# Designing an antibody against the arginine site of a NifU domain

A lone arginine, set in a helix beside a hydrophobic patch, is the landmark of this site. It belongs to the NIF system FeS cluster assembly NifU N-terminal domain-containing protein from the Microgenomates group, and the binder was an antibody Fv.

Target sequence: MSDLYQAVLLDELKHPQHKQSLPDPDSVARAVNVSCGDDLTVYLKFSSDQTILDIGWQGNGCAIAQVTMSLLSAHIQGKRVKDVMALTQSDLENLIGIKQISLGRVKCLMLGLEAVQRAIQKTKK

Starting Fv: VH: EVQLQQSGPELVKPGASVKMSCKASGYSFDFSTDHWVKQKPGQGLEWIGFIDNYSDTPKYNEKFKGKATLTSDKSSSTAYMELSSLTSKDSAVYYCARDDGFTDILPYWGQGTTLTVSS VL: DVLMTQTPLSLPVSLGDQASISCRSSQSLVDEDGNNFLEWYLQKPGQSPKLLIYKASNRASGVPDRFSGSGSGTDFTLKISRVEAEDLGVYYCFQTAQYPYTFGGGTKLEIK

Predicted structure:
């Protein structure tokens, strides 16, 4: 077990990045995982060149959902929409450093990315 | 090293409720799941459910919904199981087991709490 | 529910023998990435279960290399190359691929 990496994730849970709404967002999308009670809402602003200019998020959920959304939000700010749409489960596992996650929590892991990708697709960008 | 300490044995009458505890020191409680397991005398293991210690959100084996209630308390790093409407069929040893990083891989087990429901 | 069937129910051995324990699941425990959500636990008399193997084939910390796990999908095997006295007890397989999580019925390893 990586004690150093666990400490990073615990700090992220206590000080989540971008966990707030945005004023006048370009797109808003919600994703829900009823089995875990997770509920995330994502707010996006885009630049004219199809990059993620700004991101906010709100919601409740398990630690995996919260820490993944927090790290994901920081990771995708300034990224091209195309690159964000191409992100995979493996990318999220690498981002949070947990490869041994239980099968039942994969939906929690993916919830934030689902919400982000829905928000992108609503704008067709 | 993680050591799980469970509450002591319980002798109770049918129809009562009991709440047992599972506590550890020396690691982050918030980044773990506590599982509860039933073992009747001379029998195998049966999974009751787990509690997510970050969100205080349980997941139950349907067989134990209505019988077991799982909770956790971050401030004391303690997980709890309450069993209600007790009958002699509930007499068993109950274990808690804790994962690390939400893996459902259970390297840490408590010593078990023996529940005896007098007939 | 995923039914976990262990054989044999009882396995008498002499110290130093090889032992082999089978676990079969009624549904596949492997995901798209090839991970098998199958664990092995040993419960010695009067003790709590202890983790031996996770993800079908990985030894937990402190588990001697005489223990090995193998198999994929629905058929899994735990082998002990040279049984020692501290290996005696009841072995359980456990699946975490689907809710509810389920244990096998157990295999008692005992001295002949």
């Amino acid at each position: 077990m990586s004690d150093l990496y666990q400490a990073v994730l615990l700090d992220e849970l206590k000080h989540p990045q971008h966990k707030q709404s945005l004023p006048d967002p370009d797109s808003v999308a919600r994703a829900v995982n009823v089995s875990c009670g997770d509920d995330l809402t994502v707010y996006l602003k885009f630049s004219s060149d199809q990059t993620i200019l700004d991101i906010g998020w709100q919601g409740n959920g398990c630690a995996i959902a919260q820490v993944t959304m927090s790290l994901l939000s920081a990771h995708i700010q300034g990224k091209r929409v195309k690159d964000v749409m191409a992100l995979t489960q493996s990318d999220l596992e690498n981002l949070i450093g947990i490869k041994q996650i239980s099968l039942g929590r994969v939906k929690c892991l993916m919830l934030g990315l689902e919400a982000v990708q829905r928000a992108i697709q609503k704008t067709k960008k | 090293e993680v050591q799980l300490q469970q509450s002591g044995p319980e002798l109770v009458k049918p129809g009562a409720s009991v709440k047992m505890s599972c506590k550890a020191s020396g690691y982050s409680f918030d980044f773990s799941t506590d599982h509860w397991v039933k073992q009747k005398p001379g029998q195998g293991l049966e999974w009751i459910g787990f509690i997510d210690n970050y969100s205080d959100t349980p997941k139950y084996n349907e067989k134990f919904k209505g019988k077991a209630t799982l909770t956790s308390d971050k401030s004391s790093s303690t997980a709890y199981m309450e069993l209600s409407s007790l009958t002699s069929k509930d007499s068993a040893v109950y274990y808690c087991a804790r994962d690390d990083g939400f893996t459902d891989i259970l390297p840490y087990w408590g010593q078990g709490t023996t529940l005896t429901v007098s007939s | 529910d995923v039914l976990m069937t262990q054989t044999p129910l009882s396995l008498p051995v002499s110290l130093g023998d090889q032992a082999s324990i089978s676990c079969r699941s009624s549904q596949s425990l492997v995901d798209e990435d090839g991970n098998n959500f199958l664990e092995w636990y040993l419960q010695k008399p009067g003790q709590s279960p202890k983790l031996l193997i996770y993800k079908a084939s990985n030894r937990a910390s402190g588990v001697p290399d005489r223990f090995s796990g193998s198999g994929s999908g629905t058929d899994f095997t735990l082998k002990i190359s040279r049984v020692e006295a501290e290996d005696l007890g009841v072995y359980y397989c456990f699946q975490t691929a689907q809710y509810p999580y389920t244990f096998g019925g157990g295999t008692k390893l005992e001295i002949k």

Every structure and outcome here reflects a computed picture of the interface, with nothing measured at the bench. H: and L: mark the antibody's heavy and light chains, and target residues have no prefix. Numbering runs sequentially along each chain. Each mutant was built on the current lead, initially the starting Fv, and compared with it.

## Arg105 and the N-terminal helix

The first mutant was H:Thr33→Gly + L:Phe37→Tyr. The threonine, in CDR-H1, had hydrogen-bonded to the landmark Arg105, while the phenylalanine, in CDR-L1, lay against Ser102 and Leu103. Computed binding fell sharply, and no reliable complex was predicted. Losing the threonine hydroxyl is a plausible cause, though neither substitution was tested alone.

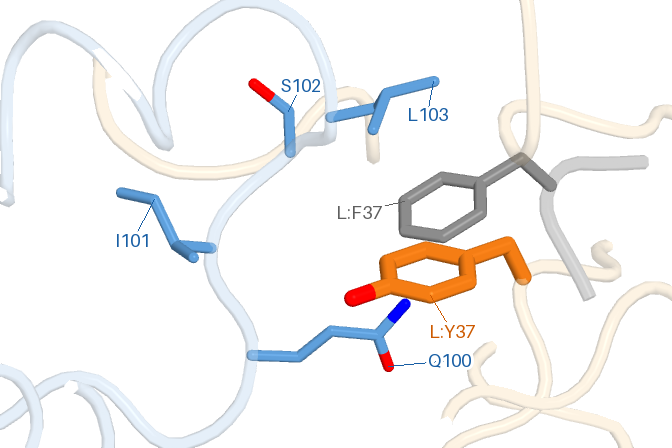
L:Phe37→Tyr beside Ser102 and Leu103, with the old side chain gray, the new one orange and target residues blue. The close-ups each come from a single predicted structure, whose polar contacts are dashed; the description keeps to bonds found in a majority of the models.

H:Asp100→Tyr + L:Asp31→Phe + L:Tyr54→Leu changed a CDR-H3 aspartate that touched Met1 and hydrogen-bonded to Gln6, along with light-chain residues that grazed Leu103 and Gln100, respectively. This was a far poorer predicted binder, with no dependable placement on the target. Aromatic rings may have been too bulky in place of the small aspartates, but there were no contacts to check this against.

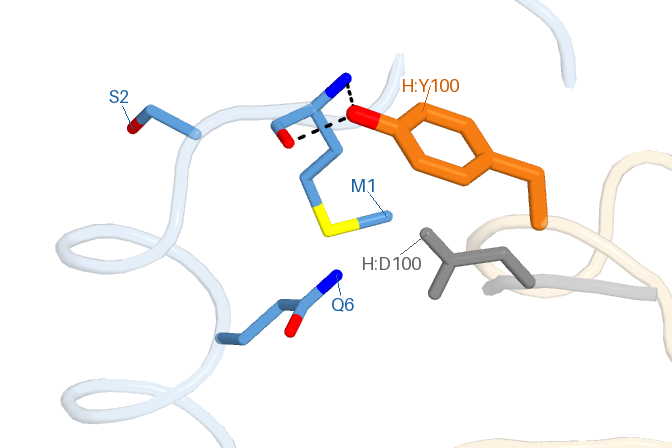
H:Asp100→Tyr with target residues Met1, Ser2 and Gln6.

Next came H:Ser28→Ala + H:Phe31→Leu + L:Phe37→Tyr. H:Ser28 had skimmed Leu10, H:Phe31 had spanned Leu9, Leu10, Leu13, Ala63 and Ile98, and L:Phe37 had met Ser102 and Leu103. The modelled interface improved, and this mutant became the current lead.

H:Ala28 now rested on Leu10, and H:Leu31 lay along Met1, Gln6, Leu9 and Leu10. L:Tyr37 kept its predecessor's partners, while H:Asp52 gained contact with Cys62. Compact aliphatic side chains probably suited the helix's leucine-rich face, although the credit cannot be divided. Because L:Tyr37 was tolerated here, H:Gly33 looks the likelier culprit in the first mutant.

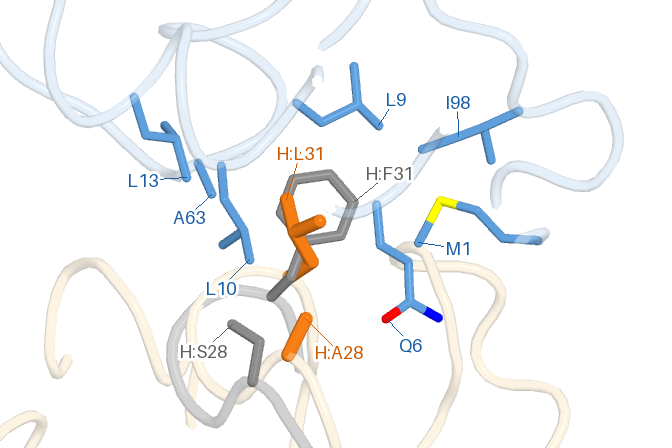
H:Phe31→Leu and H:Ser28→Ala with Met1, Gln6, Leu9, Leu10, Leu13, Ala63 and Ile98.

## Around Leu10 and the Gln100–Ser102 loop

In H:Asp30→Val + H:Ile105→His + L:Lys55→His, the aspartate had brushed Leu10, Leu13 and Ala63. The isoleucine had just reached Gln100, to which the lysine hydrogen-bonded. The mutant underperformed in silico. H:Val30 and H:His105 stayed peripheral, and L:His55 touched Gln100 without the hydrogen bond. That loss may have outweighed new contacts with Arg105 from H:Thr33, H:Asp99 and H:Phe102.

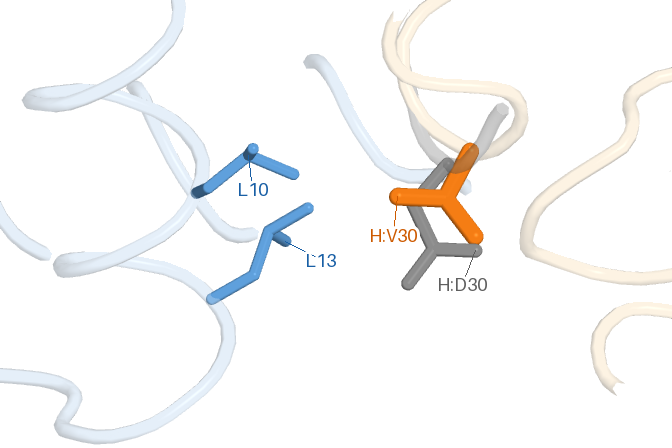
H:Asp30→Val near Leu10 and Leu13.

H:Ala28→Glu + H:Thr33→Val + H:Asp100→Gly replaced residues that met Leu10, Arg105 and Met1, respectively. Computed binding went down. Only glancing contacts remained: H:Glu28 with Gln6 and Leu10, H:Val33 with Arg105, and H:Gly100 with Gln6. Valine has roughly threonine's shape but no hydroxyl, so the missing hydrogen bond probably contributed, along with looser packing at the target's N-terminal end.

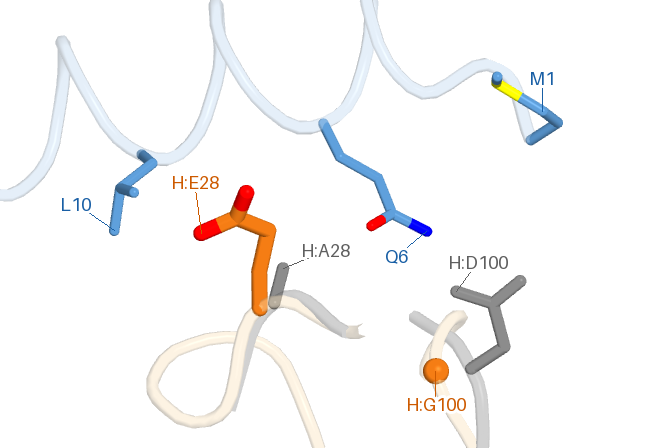
H:Ala28→Glu and H:Asp100→Gly alongside Met1, Gln6 and Leu10.

Another mutant combined H:Ala28→His + H:Asp104→Arg + L:Tyr54→His. The alanine had sat on Leu10, the CDR-H3 aspartate had nestled against Ser102 and hydrogen-bonded to it, and the framework tyrosine had grazed Gln100. The modelled interface deteriorated badly, leaving no credible binding arrangement. Charge reversal is a reasonable suspect, since it would put a long, positive side chain near Arg105.

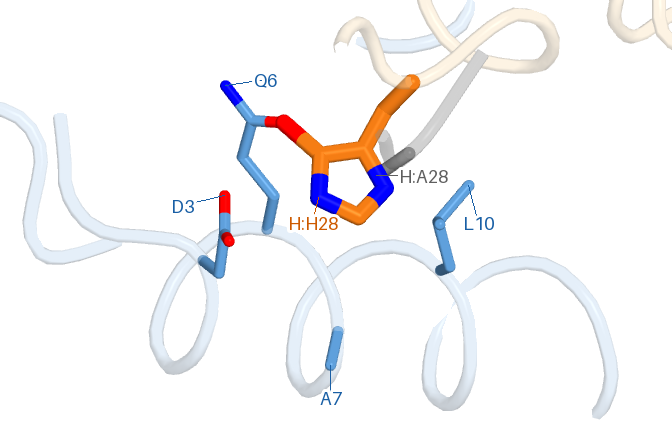
H:Ala28→His with Asp3, Gln6, Ala7 and Leu10.

H:Asp104→Leu + L:Tyr37→Phe altered the same Ser102 partner and took the hydroxyl off the ring lying against Ser102 and Leu103. It underperformed by a wide margin in silico, and the complex could not be placed with confidence. The starting Fv had docked with L:Phe37, which points toward H:Asp104. Leucine is similar in shape, but its side chain cannot accept a hydrogen bond.

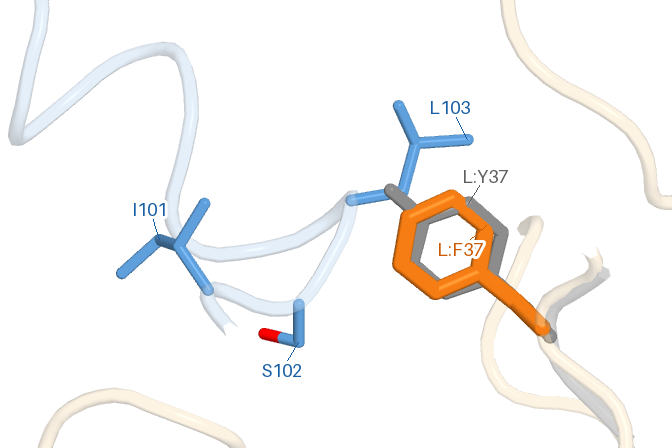
L:Tyr37→Phe next to Ile101, Ser102 and Leu103.

## CDR-H2 and the cysteine loops

H:Asp52→Glu + H:Thr57→Arg lengthened two CDR-H2 side chains. The aspartate had touched Cys62 and formed a salt bridge with Arg105, while the threonine had scarcely reached Cys36. This mutant outperformed the current lead in silico and replaced it.

H:Arg57 hydrogen-bonded to the backbone of Cys36 and Gly37, lay across Gly37 and Gly61, and formed a salt bridge with Asp38. Glycines leave the backbone accessible, and with an acid nearby, that surface plausibly suits a long, positive hydrogen-bond donor. H:Glu52 stayed on Cys62 but traded its salt bridge for a hydrogen bond to the Ala63 backbone. Arg105 instead paired with H:Asp99 and H:Asp104 and bonded to the H:Phe102 backbone. Either substitution, or both, could account for the gain.

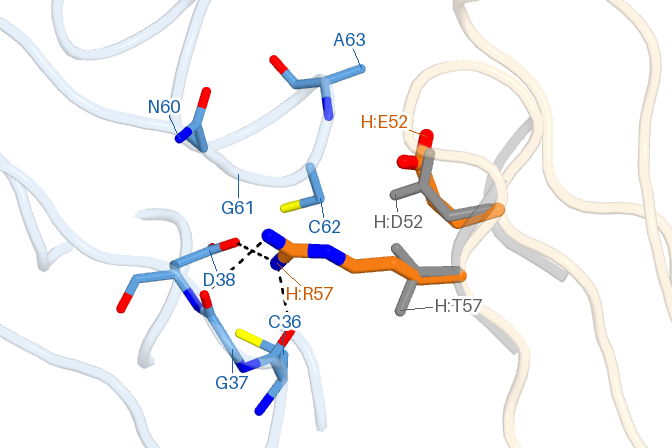
H:Thr57→Arg and H:Asp52→Glu with the Cys36–Asp38 and Asn60–Ala63 segments.

## The Ile64 patch and its surroundings

H:Asp30→Glu + H:Phe102→Asn + L:Asp31→Tyr followed. H:Asp30 had lightly touched Leu10, Leu13 and Ala63, and L:Asp31 had skimmed Leu103. H:Phe102 had sat among Ala63, Ile64, Ile98 and Arg105, its backbone bonded to Ser102 and Arg105. Computed binding dropped steeply.

H:Asn102 kept Ile64, packing against Arg105 and the Ser102 backbone bond, but lost Ala63, Ile98 and the bond to Arg105. H:Glu30 remained marginal, and L:Tyr31 settled onto Leu103. A small polar amide was probably a poor replacement for a ring on this greasy surface.

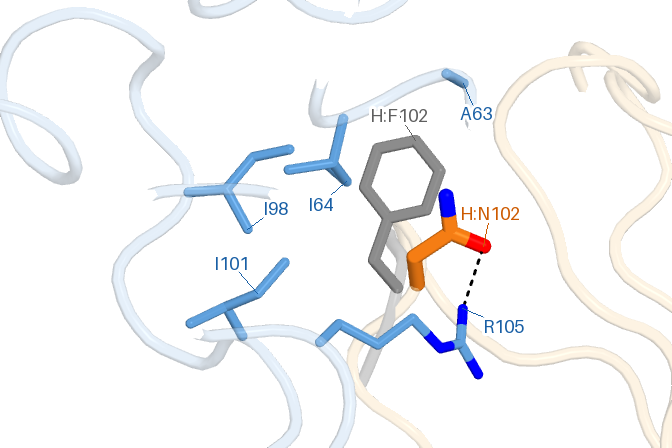
H:Phe102→Asn among Ala63, Ile64, Ile98, Ile101 and Arg105.

H:Thr33→Ser + L:Asp33→Arg changed a hydrogen-bond partner of Arg105 and a CDR-L1 residue with no consistent hold on the target. Computed binding was essentially unchanged, so the current lead was kept. H:Ser33 preserved the hydrogen bond, consistent with the hydroxyl being what matters there. L:Arg33 bonded to Ser90 and formed a salt bridge with Glu93, while H:Phe50 gained Arg105 and H:Tyr54 lost Gln66. The new polar contacts at the rim brought no clear net benefit.

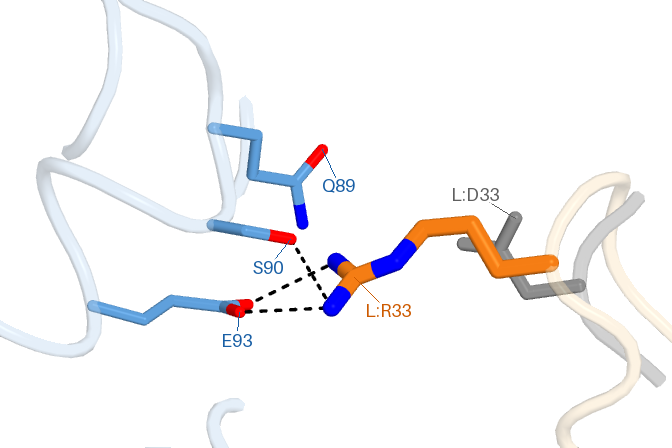
L:Asp33→Arg near Gln89, Ser90 and Glu93.

With H:Arg57→Lys + H:Phe102→Leu + L:Tyr37→Thr, the outgoing residues had covered the Cys36–Asp38 segment and Gly61, the Ile64 patch, and Leu103, respectively. The result was a much poorer predicted binder.

H:Lys57 retained only the Asp38 salt bridge. H:Leu102 kept Ile64 and Ile98 but shifted toward Met1 and Leu9, losing Ala63, Arg105 and its backbone bonds. L:Thr37 hardly reached Leu103, which L:Asp31 now met, and L:Asp33 sat close to the like-charged Glu93. Conserving charge or hydrophobicity was apparently not enough to conserve the fit.

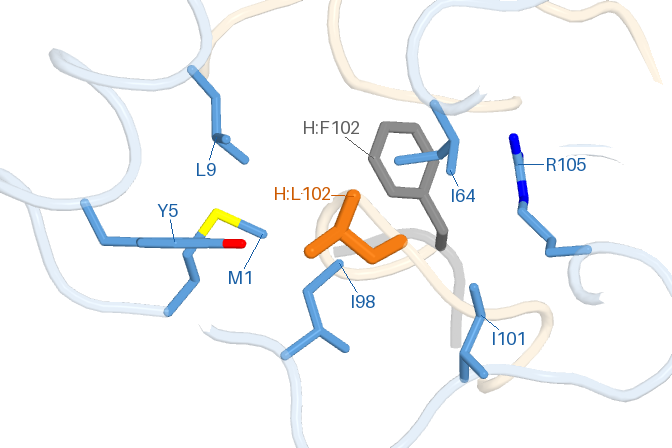
H:Phe102→Leu with Met1, Leu9, Ile64, Ile98 and Arg105.

H:Leu31→Ser + H:Arg57→Ser + H:Phe102→Val shortened the side chain on Gln6, Leu9 and Leu10, the one reaching Asp38, and the one on the Ile64 patch. The modelled interface deteriorated severely, and no trustworthy docking emerged. Trimming all three probably removed too much contact surface at once.

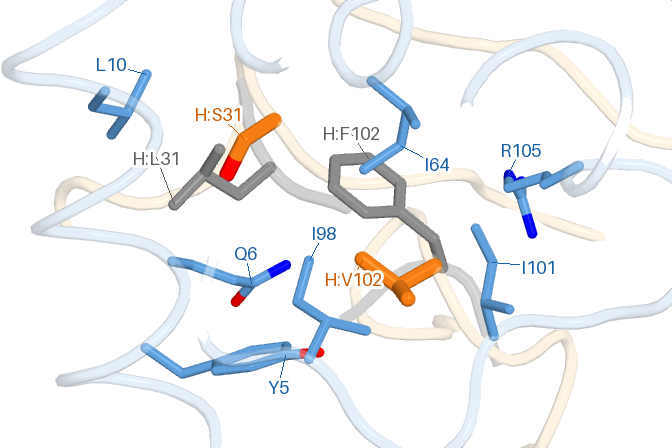
H:Phe102→Val and H:Leu31→Ser with Gln6, Leu10, Ile64, Ile98 and Arg105.

H:Leu31→Phe + H:Thr33→Gly + H:Arg57→Asn replaced the partners of the N-terminal helix, Arg105 and the Cys36–Asp38 segment. In silico, it fell far short of the current lead. H:Phe31 met Leu9, Ala63 and Val67, H:Gly33 only grazed Arg105, and H:Asn57 kept just the bond to the Cys36 backbone. Although the H:Gly101 backbone picked up Arg105, H:Phe102 left Ala63 and Arg105 for Leu9. The substitutions may thus have acted partly by unsettling a ring that was itself unchanged.

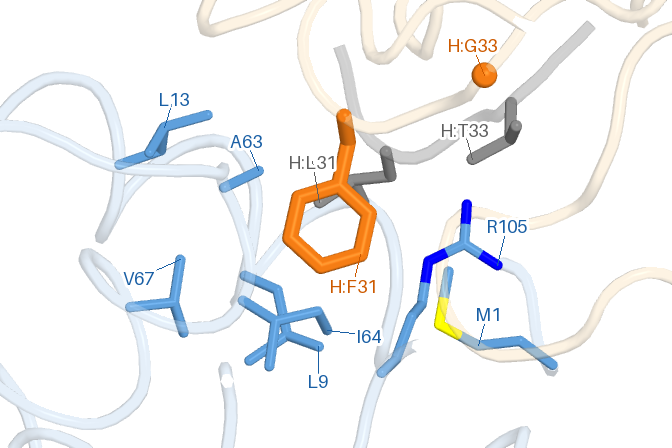
H:Leu31→Phe and H:Thr33→Gly with Leu9, Ala63, Val67 and Arg105.

In H:Ala28→Ser + H:Leu31→His + H:Phe102→Val, the alanine had touched Leu10, the leucine Gln6, Leu9 and Leu10, and the phenylalanine the Ile64 patch. Computed binding went far down, without a well-defined complex to inspect. Polar groups facing the helix's leucines and a smaller side chain on the patch could each have contributed.

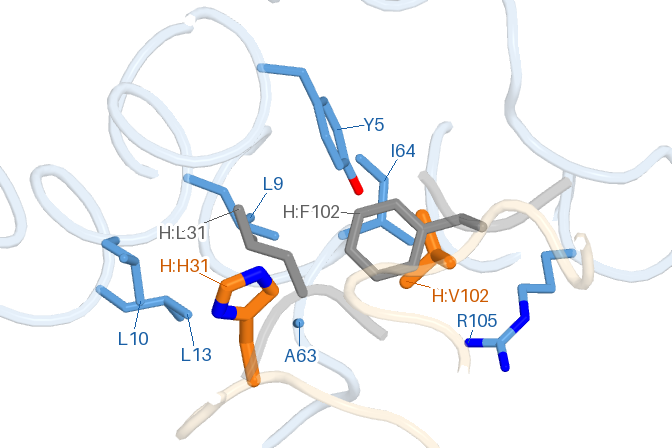
H:Phe102→Val and H:Leu31→His with Leu9, Leu10, Ala63, Ile64 and Arg105.

## Aromatic residues near Ala63 and Leu103

H:Phe50→Asp + H:Tyr54→Asp exchanged two rings for acids. The phenylalanine had made no persistent target contact, and the tyrosine had leaned on Leu13, Ala63 and Gln66. This mutant underperformed heavily in silico.

H:Asp50 and H:Glu52 formed salt bridges with Arg105, but H:Thr33 and H:Asp99 lost their bonds to it. H:Asp54 reached only Ala63, H:Ser55 gained Cys62, and H:Arg57 no longer lay against Gly37. The added charge seems merely to have swapped the arginine's partners, while the tyrosine's broad packing was lost.

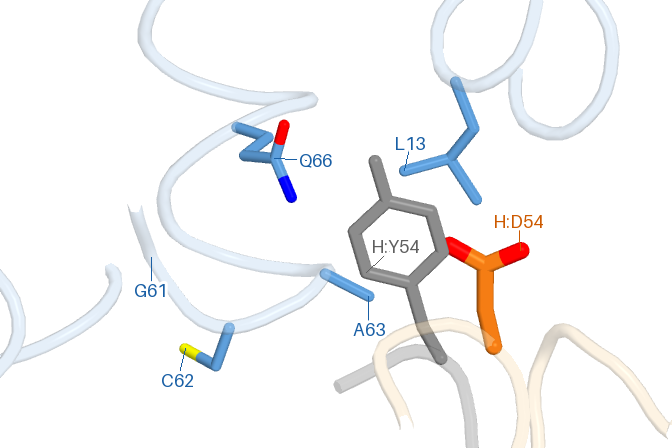
H:Tyr54→Asp beside Leu13, Gly61, Cys62, Ala63 and Gln66.

H:Phe102→Val + L:Tyr37→Trp shrank the residue on the Ile64 patch and enlarged the one on Leu103. It was a far poorer predicted binder. H:Val102 touched Ile64, Ile101 and Arg105 and kept the Ser102 backbone bond, but lost Ala63, Ile98 and the bond to Arg105. L:Trp37 spread over Ile101, Ser102 and Leu103. H:Thr33, H:Phe50 and H:Asp104 closed in on Arg105, while H:Arg57 lost its packing against Gly37. The added contacts apparently could not make up for the missing ring, though the tryptophan may have carried its own cost.

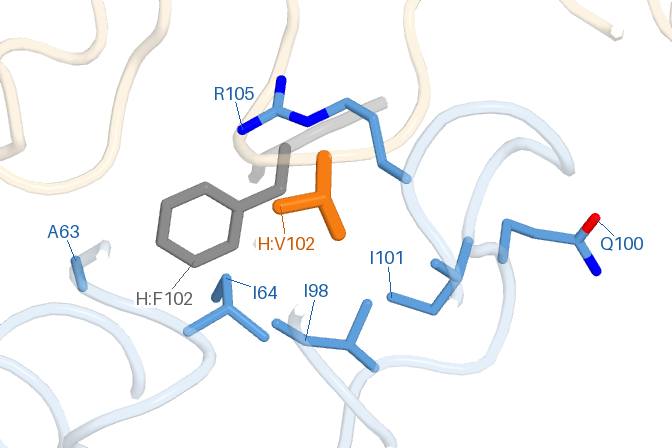
H:Phe102→Val among Ala63, Ile64, Ile98, Ile101 and Arg105.

## The whole interface

The best design was the lead carrying H:Ser28→Ala + H:Phe31→Leu + H:Asp52→Glu + H:Thr57→Arg + L:Phe37→Tyr. It was a far better predicted binder than the starting Fv, with moderate confidence in its modelled interface.

Final Fv: VH: EVQLQQSGPELVKPGASVKMSCKASGYAFDLSTDHWVKQKPGQGLEWIGFIENYSDRPKYNEKFKGKATLTSDKSSSTAYMELSSLTSKDSAVYYCARDDGFTDILPYWGQGTTLTVSS VL: DVLMTQTPLSLPVSLGDQASISCRSSQSLVDEDGNNYLEWYLQKPGQSPKLLIYKASNRASGVPDRFSGSGSGTDFTLKISRVEAEDLGVYYCFQTAQYPYTFGGGTKLEIK

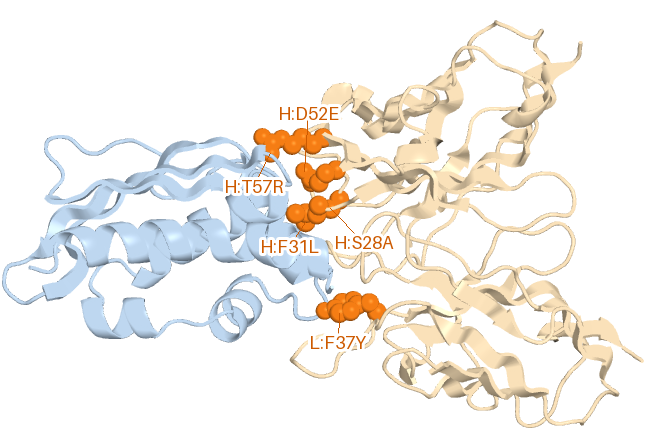
The final complex, with the target pale blue, the binder pale orange and side chains that differ from the start as orange spheres.

The predictions favored a phenylalanine at H:102 to cover Ala63, Ile64 and Ile98. Beside it, they favored a small hydroxyl side chain at H:33 and aspartates at H:99 and H:104 around Arg105, with H:Asp104 also holding Ser102. The N-terminal helix was best matched by aliphatic H:Ala28 and H:Leu31 and the ring of H:Tyr54, and the cysteine loops by the long, hydrogen-bonding H:Glu52 and H:Arg57. On the light chain, the favored design had L:Tyr37 on Leu103 and L:Lys55 bonded to Gln100.

The predictions went against mutants that shrank H:Phe102, replaced H:Asp104 or H:Arg57, removed the H:33 hydroxyl, turned polar groups toward the helix's leucines, or traded the CDR-H2 rings for acids. Every mutant combined substitutions, so these preferences remain inferences. Overall, computed binding rose when new contacts were added while the ring on the Ile64 patch and the polar network around Arg105 stayed in place.